# A minibinder for pantothenate synthetase

Our target is pantothenate synthetase from Planctomycetota: MQNVTTISEVRQILHEVRRSGKSIGCVPTMGALHEGHLSLIEVAVEQSDFVVVTIFVNPTQFAPHEDLSKYPRPLERDLKLCTEAGASLVFHPSAEEMYAKDSQISVTVGSLADCWEGASRPDHFDGVATVVTKLFNVVQPDLAFFGAKDYQQQSIIRAMCRDLDIPVKIVTCPTIREESGLALSSRNVYLSDQEREIAVHISQALLRARERYADAEWSLEQLRKTLRQELNETGGLELDYATIVDPTTLEEVLEKQNTMVALIAARVGTTRLIDNMELSLKS

Our starting point is this 67-residue minibinder: SEEEIYEKGLLMLYYMAEKNKEEGEKWANLLREAREKGLEGILDVLREFYKKYPEEVDEFFDIMEAF

Here is the predicted structure of the unmutated complex.
């Protein structure tokens, strides 16, 4: 496996890969890889001839300082994990490589960024759209792989590719879960044992909504109401939102569709957790 | 693992130091001292930090776990 830090190096390598007729899969990451990221790389290896993992941390000044004994070395471990998962190339640029000091152009997202996670995080999804557009222009992949856990993010990236005519197929990969059903997240380590038991109610409420969705006796209004009610009645859980939306627009449409998505955000203790499940009339 | 939790914790505290150098360095020193107590000591410091700075921790994870 090769690893590079400059746009010029990436383009030189991938020019030869494309000339050989190989497909390119891309897994964007911010480093400090965990089982969720490794699952994306494994899917990318199954579906692509050449897999590029990008590691770009904004702010990257926490990594490679002159006094390296003071700071952790997550890049070496991340590179080892990428090699073991079957990645072909790692691109890990600096902020200066990715952004000129006087950068003039960015990508802004319309109303799709204003709901759900975006309601509490203004400008976050503009930053995501901008950096992913840049990464796609550098790598020019055929396929790009994202986890379903950040559902709004993957929806925005799909809309970005559609609206800007970016020829990248977005592959959304299933959320990795603990044995209990709790969605895998770096924030899970902050949960006490008692809080972990409370947090499982999030995925359990999603599972119940999924089971009920195909049943004609459950209206969409009843499903939303029951989802919110079950979570509001869970002691130790503070609900931020729970809803069922169109998977493309993220809007609370009036009637059941063939496919919809249930979204939850909640705080358990101090820890904020998100999760989702697709709901289908074809169970 | 304990080492992964410790390293990500330090990275989070250095992210905090970009916003408030004195506070970020204070908590990073607390985390280094707690490392001698093992995983439980590391988590005690990180959970206390999360309790005090919930917005900053959530922002860090939104950035670092976006992909």
């Amino acid at each position: 496996m090769q690893n590079v830090t400059t746009i010029s190096e990436v383009r030189q390598i991938l020019h030869e890969v494309r000339r050989s007729g190989k497909s390119i899969g891309c897994v964007p990451t911010m480093g400090a890889l965990h089982e969720g990221h490794l699952s994306l790389i494994e899917v990318a290896v199954e579906q692509s001839d050449f897999v590029v993992v990008t590691i770009f941390v904004n702010p990257t000044q926490f990594a490679p300082h002159e006094d390296l004994s003071k700071y952790p070395r997550p890049l070496e471990r991340d590179l080892k994990l990428c090699t073991e998962a079957g990645a072909s190339l790692v691109f890990h640029p600096s902020a200066e490589e990715m952004y000129a000091k006087d950068s003039q152009i960015s990508v802004t997202v319309g109303s799709l960024a204003d709901c759900w996670e975006g309601a509490s995080r203004p400008d976050h999804f503009d930053g995501v759209a901008t950096v992913v557009t840049k990464l796609f222009n550098v790598v020019q992949p055929d396929l790009a792989f994202f986890g379903a856990k950040d559902y709004q993010q993957q929806s925005i990236i799909r809309a970005m590719c559609r609206d800007l005519d970016i020829p990248v197929k977005i592959v959304t990969c299933p959320t990795i879960r603990e044995e209990s059903g709790l969605a895998l997240s770096s924030r899970n380590v902050y949960l006490s044992d008692q809080e972990r038991e409370i947090a499982v109610h999030i995925s359990q409420a999603l599972l119940r909504a999924r089971e009920r969705y195909a049943d004609a006796e459950w209206s969409l209004e009843q499903l939303r109401k029951t989802l919110r009610q079950e979570l509001n009645e869970t002691g130790g859980l503070e609900l931020d939102y729970a809803t069922i939306v169109d998977p493309t627009t993220l809007e609370e449409v009036l009637e059941k569709q063939n496919t919809m998505v249930a979204l939850i955000a909640a705080r358990v203790g101090t820890t904020r957790l998100i999760d989702n499940m697709e709901l289908s009339l074809k169970s | 693992s304990e080492e992964e939790i410790y390293e990500k914790g330090l990275l989070m505290l250095y992210y905090m130091a970009e916003k408030n150098k004195e506070e970020g360095e204070k908590w990073a020193n607390l985390l280094r001292e707690a490392r001698e107590k093992g995983l439980e000591g590391i988590l005690d410091v990180l959970r206390e930090f999360y309790k005090k700075y919930p917005e900053e921790v959530d922002e860090f994870f939104d950035i670092m776990e976006a992909f």

The binder's first, third and fourth helices form the interface. Helix 1 reaches a target loop carrying Phe62 and Tyr71, while helices 3 and 4 meet the target's stretch from Ser186 to Tyr190 and the region around Thr270. At the binder's tip, Phe67 sits among target residues including Pro28, Met30 and Phe146.

Every structure and binding effect here is computed rather than measured, and may be mistaken. Each variant mutates the running best and is compared with it.

## Around the target's Tyr190 and Thr270

We begin with Leu10 to Val, Asp58 to Trp and Phe61 to Tyr. For binding, the prediction is strongly unfavorable. In helix 1, Val10 picks up a contact with target Tyr71, and in helix 4, Tyr61 adds hydrogen bonds to target Arg187 and Tyr190. Nearby, Trp58 lies against target Arg267 and Arg272 but gives up the aspartate's salt bridges to Arg187 and Arg267. Losing that charge pairing may be costly, though we cannot separate the mutations here.

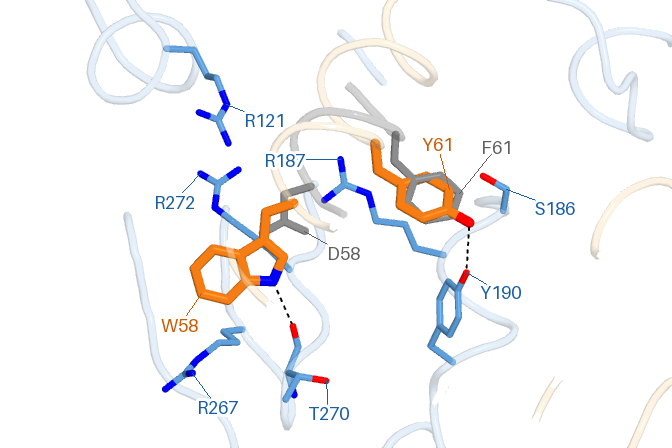
Asp58 to Trp and Phe61 to Tyr near target Arg187, Tyr190 and Arg267, with old side chains gray, new ones orange and target residues blue. The close-ups each come from a single predicted structure, whose polar contacts are dashed; the description keeps to bonds found in a majority of the models.

Next we take Tyr14, Tyr15 and Tyr50 each to Phe. Predicted binding moves downward. The helix 1 rings, at 14 and 15, still touch target Tyr71 and Phe62 respectively. In helix 3, Phe50 stays against target Tyr190 and Thr270 but loses Thr271 and the hydrogen bond to the Arg272 backbone. That missing hydroxyl is a plausible cause, although this variant does not isolate it.

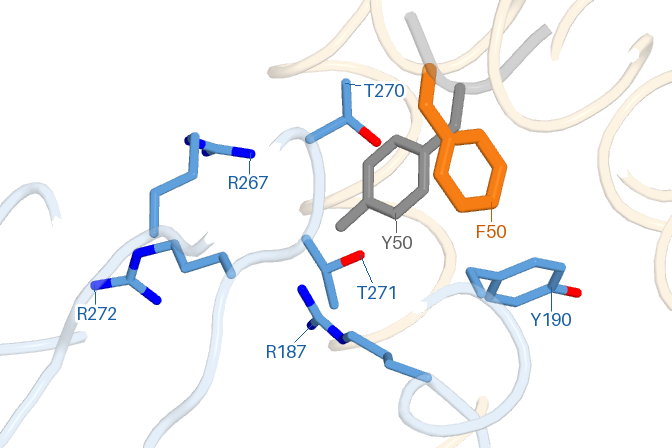
Tyr50 to Phe beside target Tyr190, Thr270, Thr271 and Arg272.

The effect of Arg47 to Trp, also in helix 3, is modelled as detrimental. The arginine rests against target Tyr190 and hydrogen-bonds to the backbone of Val189, Tyr190 and Leu191. Tryptophan keeps only the interactions with Tyr190. Perhaps a bulky, neutral ring suits this stretch of backbone poorly.

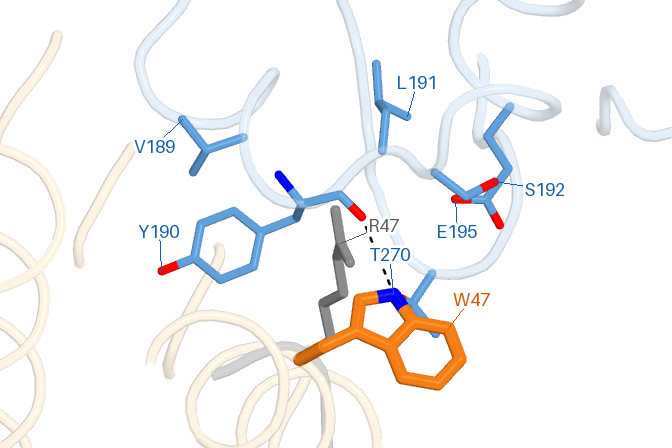
Arg47 to Trp beside target Val189, Tyr190 and Leu191.

Arg47 to Lys is expected to leave the binder about as potent as the running best, so we keep arginine. Lysine still touches target Tyr190 but makes none of the backbone hydrogen bonds. Their loss therefore seems a poor explanation for the tryptophan result, and positive charge or a slender, flexible shape may matter more.

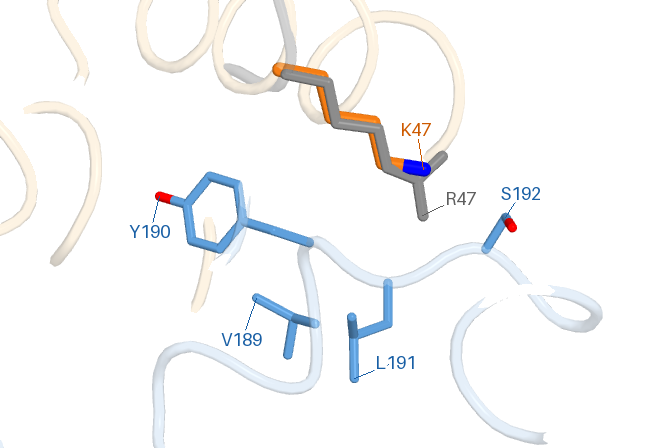
Arg47 to Lys near target Val189, Tyr190 and Leu191.

Now consider Lys8 to Phe, Phe61 to Asp and Met64 to Leu, a combination predicted to be very unfavorable. In helix 1, Phe8 replaces a hydrogen bond to target Ser186 with packing against Ser186, Val189 and Tyr190. In helix 4, Leu64 shifts from target Val57 to Met30 and Ala32. Asp61 forms a salt bridge with target Arg187 but leaves Ser186 and Tyr190. Any of these trades could contribute.

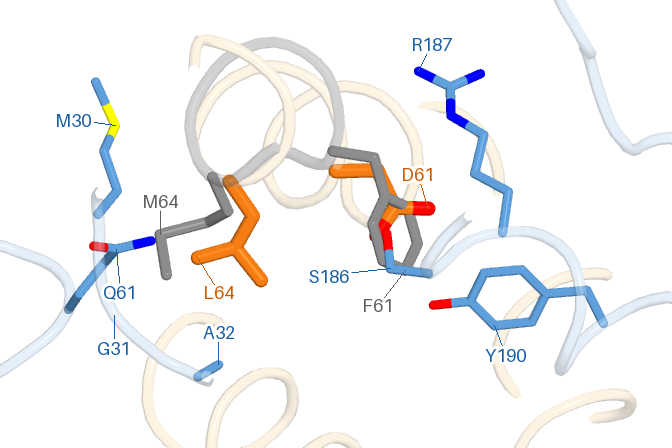
Phe61 to Asp and Met64 to Leu with target Met30, Ala32, Arg187 and Tyr190.

With Phe61 to Asp alone, computed binding goes down. The salt bridge to target Arg187 appears again, but apparently cannot replace a ring spanning Ser186, Arg187 and Tyr190. The drop is smaller than in the previous variant, suggesting that its other mutations added to the cost.

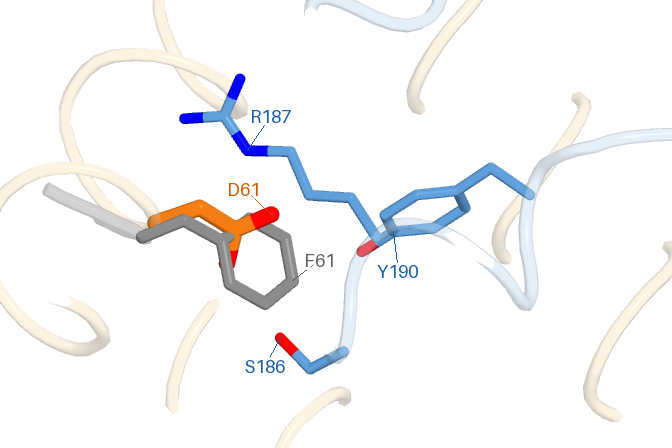
Phe61 to Asp beside target Ser186, Arg187 and Tyr190.

Back in helix 3, Leu43 to Phe has a detrimental effect on predicted binding. Both side chains touch target Val189, so the contacts do not explain the difference. The larger ring may simply fit less comfortably.

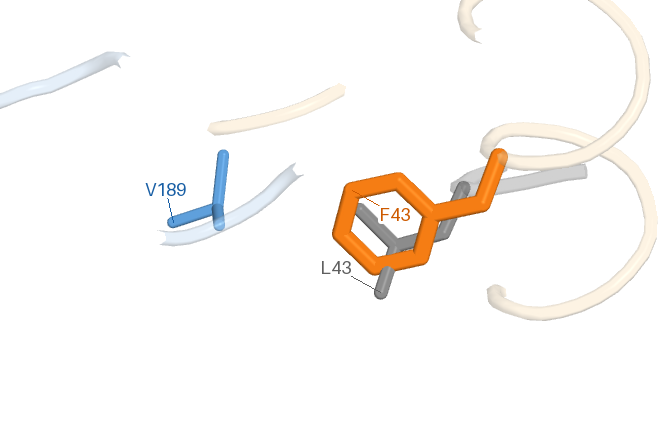
Leu43 to Phe next to target Val189.

## Along helix 4

Ala66 to Tyr is predicted to make the binder less potent. Its backbone hydrogen bond to target Gln153 survives, and the new ring reaches His124, Phe125 and Gln153. However, the binder's neighboring Phe67 loses contact with target Val128 and Gln153. I would infer that extra bulk at 66 disturbs how Phe67 sits in its pocket.

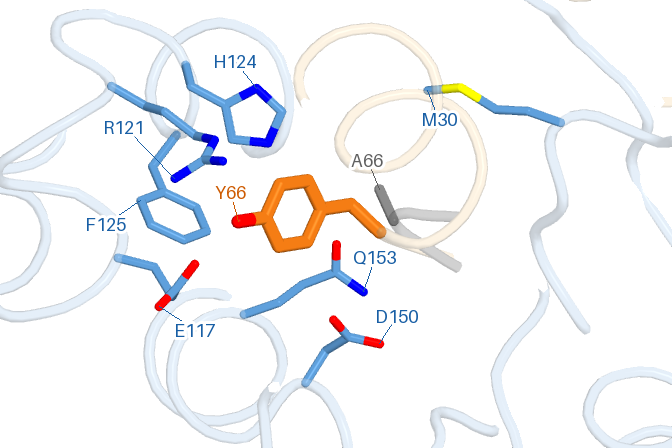
Ala66 to Tyr near target His124, Phe125 and Gln153.

For Glu59 to Gln, we see essentially no effect on modelled binding, and the running best stands. Either side chain only grazes target Arg121, which probably explains why removing the charge matters so little.

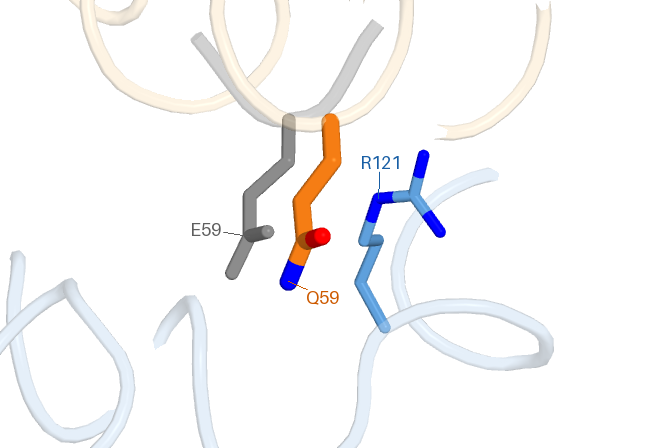
Glu59 to Gln near target Arg121.

Phe61 to Tyr, on its own, sends predicted binding upward and becomes the running best. The ring keeps its contacts with target Ser186, Arg187 and Tyr190, and the hydroxyl adds a hydrogen bond to Tyr190. This position seems to reward a polar group, provided the ring remains. The same mutation was in our first variant, so that loss probably arose from its companions or the combination.

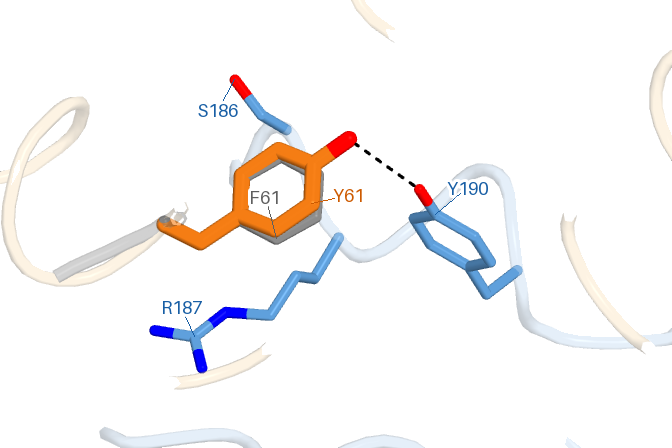
Phe61 to Tyr beside target Ser186, Arg187 and Tyr190.

## Position 50 and its target neighbors

The computed effect of Tyr50 to Gln is favorable, and we carry it forward alongside Tyr61. Glutamine still lies against target Tyr190 and Thr270, and replaces the hydrogen bond to the Arg272 backbone with bonds to Thr270 and Thr271. A flexible amide, able to donate and accept hydrogen bonds, may suit these threonines better than a ring does.

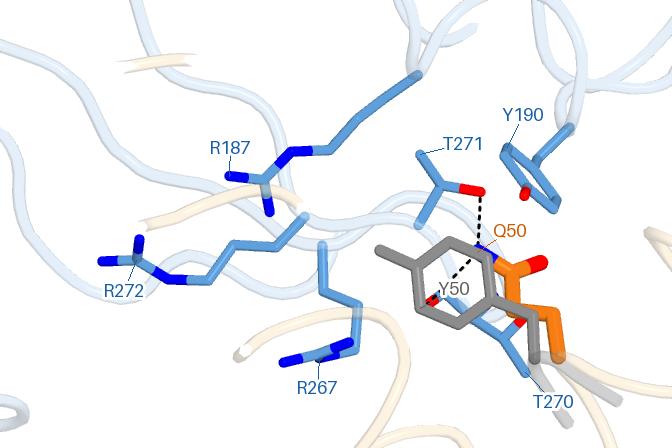
Tyr50 to Gln beside target Tyr190, Thr270 and Thr271.

Leu30 to Lys, Gln50 to Tyr and Tyr61 to Asp together are expected to leave the binder far less potent. Position 30, in helix 2, has no lasting target contact either way. Tyr50 exchanges the glutamine's hydrogen bonds for bonds to the backbone of target Thr270 and Arg272, while Asp61 pairs with Arg187 and loses Ser186 and Tyr190. The earlier single mutations suggest that both 50 and 61 contribute, leaving the role of Lys30 unknown.

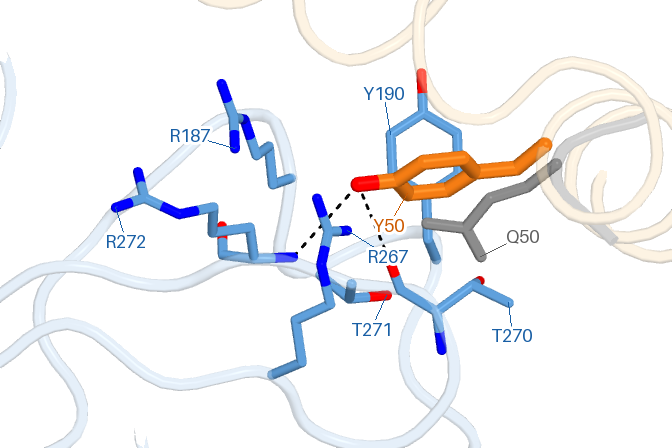
Gln50 to Tyr beside target Tyr190, Thr270 and Arg272.

## The target loop from Phe62 to Arg73

We turn to Glu18 to Tyr and Lys19 to Arg in helix 1, with Ile63 to Leu in helix 4. The prediction for binding is unfavorable. Glu18 makes a salt bridge with target Lys70 and hydrogen bonds to Tyr71 and the Asp67 backbone, whereas Tyr18 touches only Ala63. Arg19 lacks the lysine's salt bridge to target Glu66, and Leu63 keeps target Met30 and Gln61 but loses Phe62. The lost polar network is a likely cause, though no mutation is tested separately.

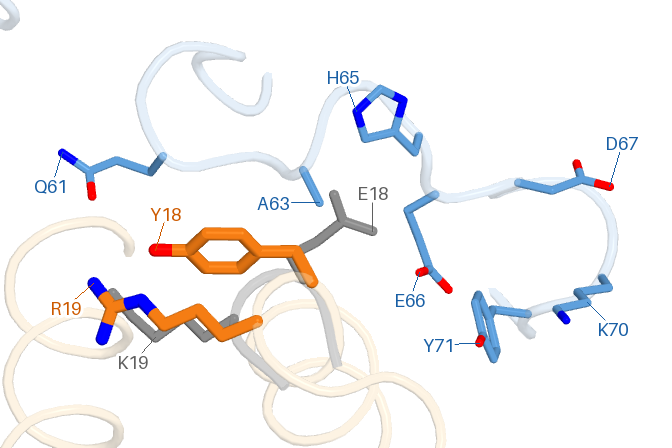
Glu18 to Tyr and Lys19 to Arg near target Ala63, Glu66, Asp67, Lys70 and Tyr71.

With Leu11 to Phe, Met12 to Leu and Tyr15 to Phe, all in helix 1, modelled binding rises, and this becomes the running best. Leu11 only brushes target Leu68 and Arg73, while Phe11 nestles against both, plus Val57 and Tyr71. Leu12 draws back from target Tyr190, and Phe15 keeps the contacts with Phe62 and Leu68. Better filling of the space at 11 is an appealing explanation, but the credit belongs to the set.

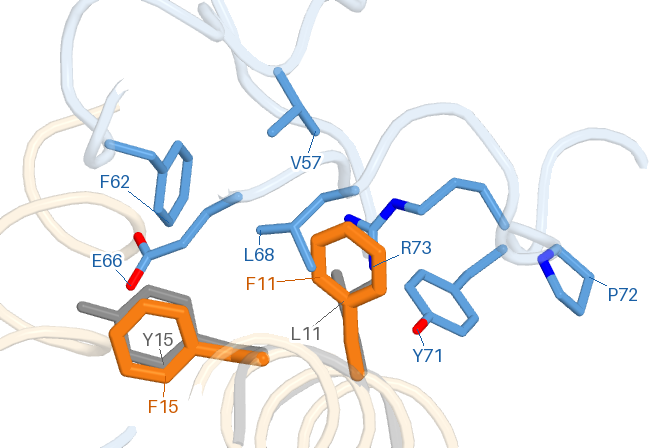
Leu11 to Phe and Tyr15 to Phe among target Val57, Phe62, Leu68, Tyr71 and Arg73.

## The whole interface

Our best design carries Phe11, Leu12, Phe15, Gln50 and Tyr61, and is predicted to bind far better than the start, with a confidently modelled interface.

Here is its sequence: SEEEIYEKGLFLLYFMAEKNKEEGEKWANLLREAREKGLEGILDVLREFQKKYPEEVDEFYDIMEAF

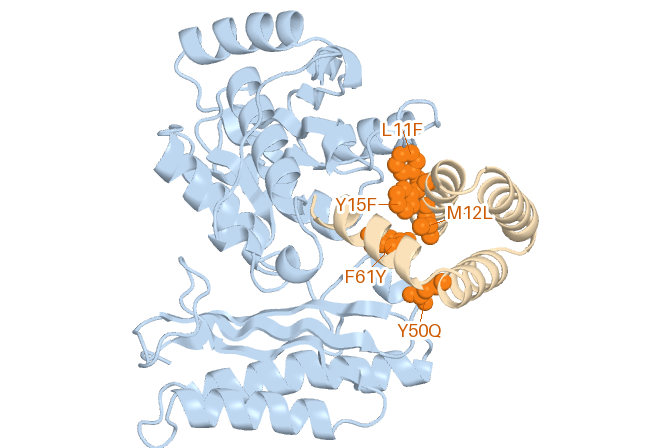
The final complex, with the target pale blue, the binder pale orange and side chains that differ from the start as orange spheres.

So what does this target want? Around its Tyr190, the predictions favor a hydroxyl-bearing ring at binder position 61, glutamine at 50, a flexible positive side chain at 47 and leucine at 43. At the pocket, they favor a small residue at 66 beside Phe67, which itself is never varied.

On the weaker evidence of combined mutations, they favor phenylalanines at binder positions 11 and 15 against the target loop, together with Leu12. They also favor keeping the binder's Glu18, Lys19 and Asp58 opposite the target's Lys70, Glu66 and Arg267.

They disfavor trading the ring at 61 for aspartate, or adding bulky aromatics at 43, 47 or 66, even where the new ring finds more of the target to touch.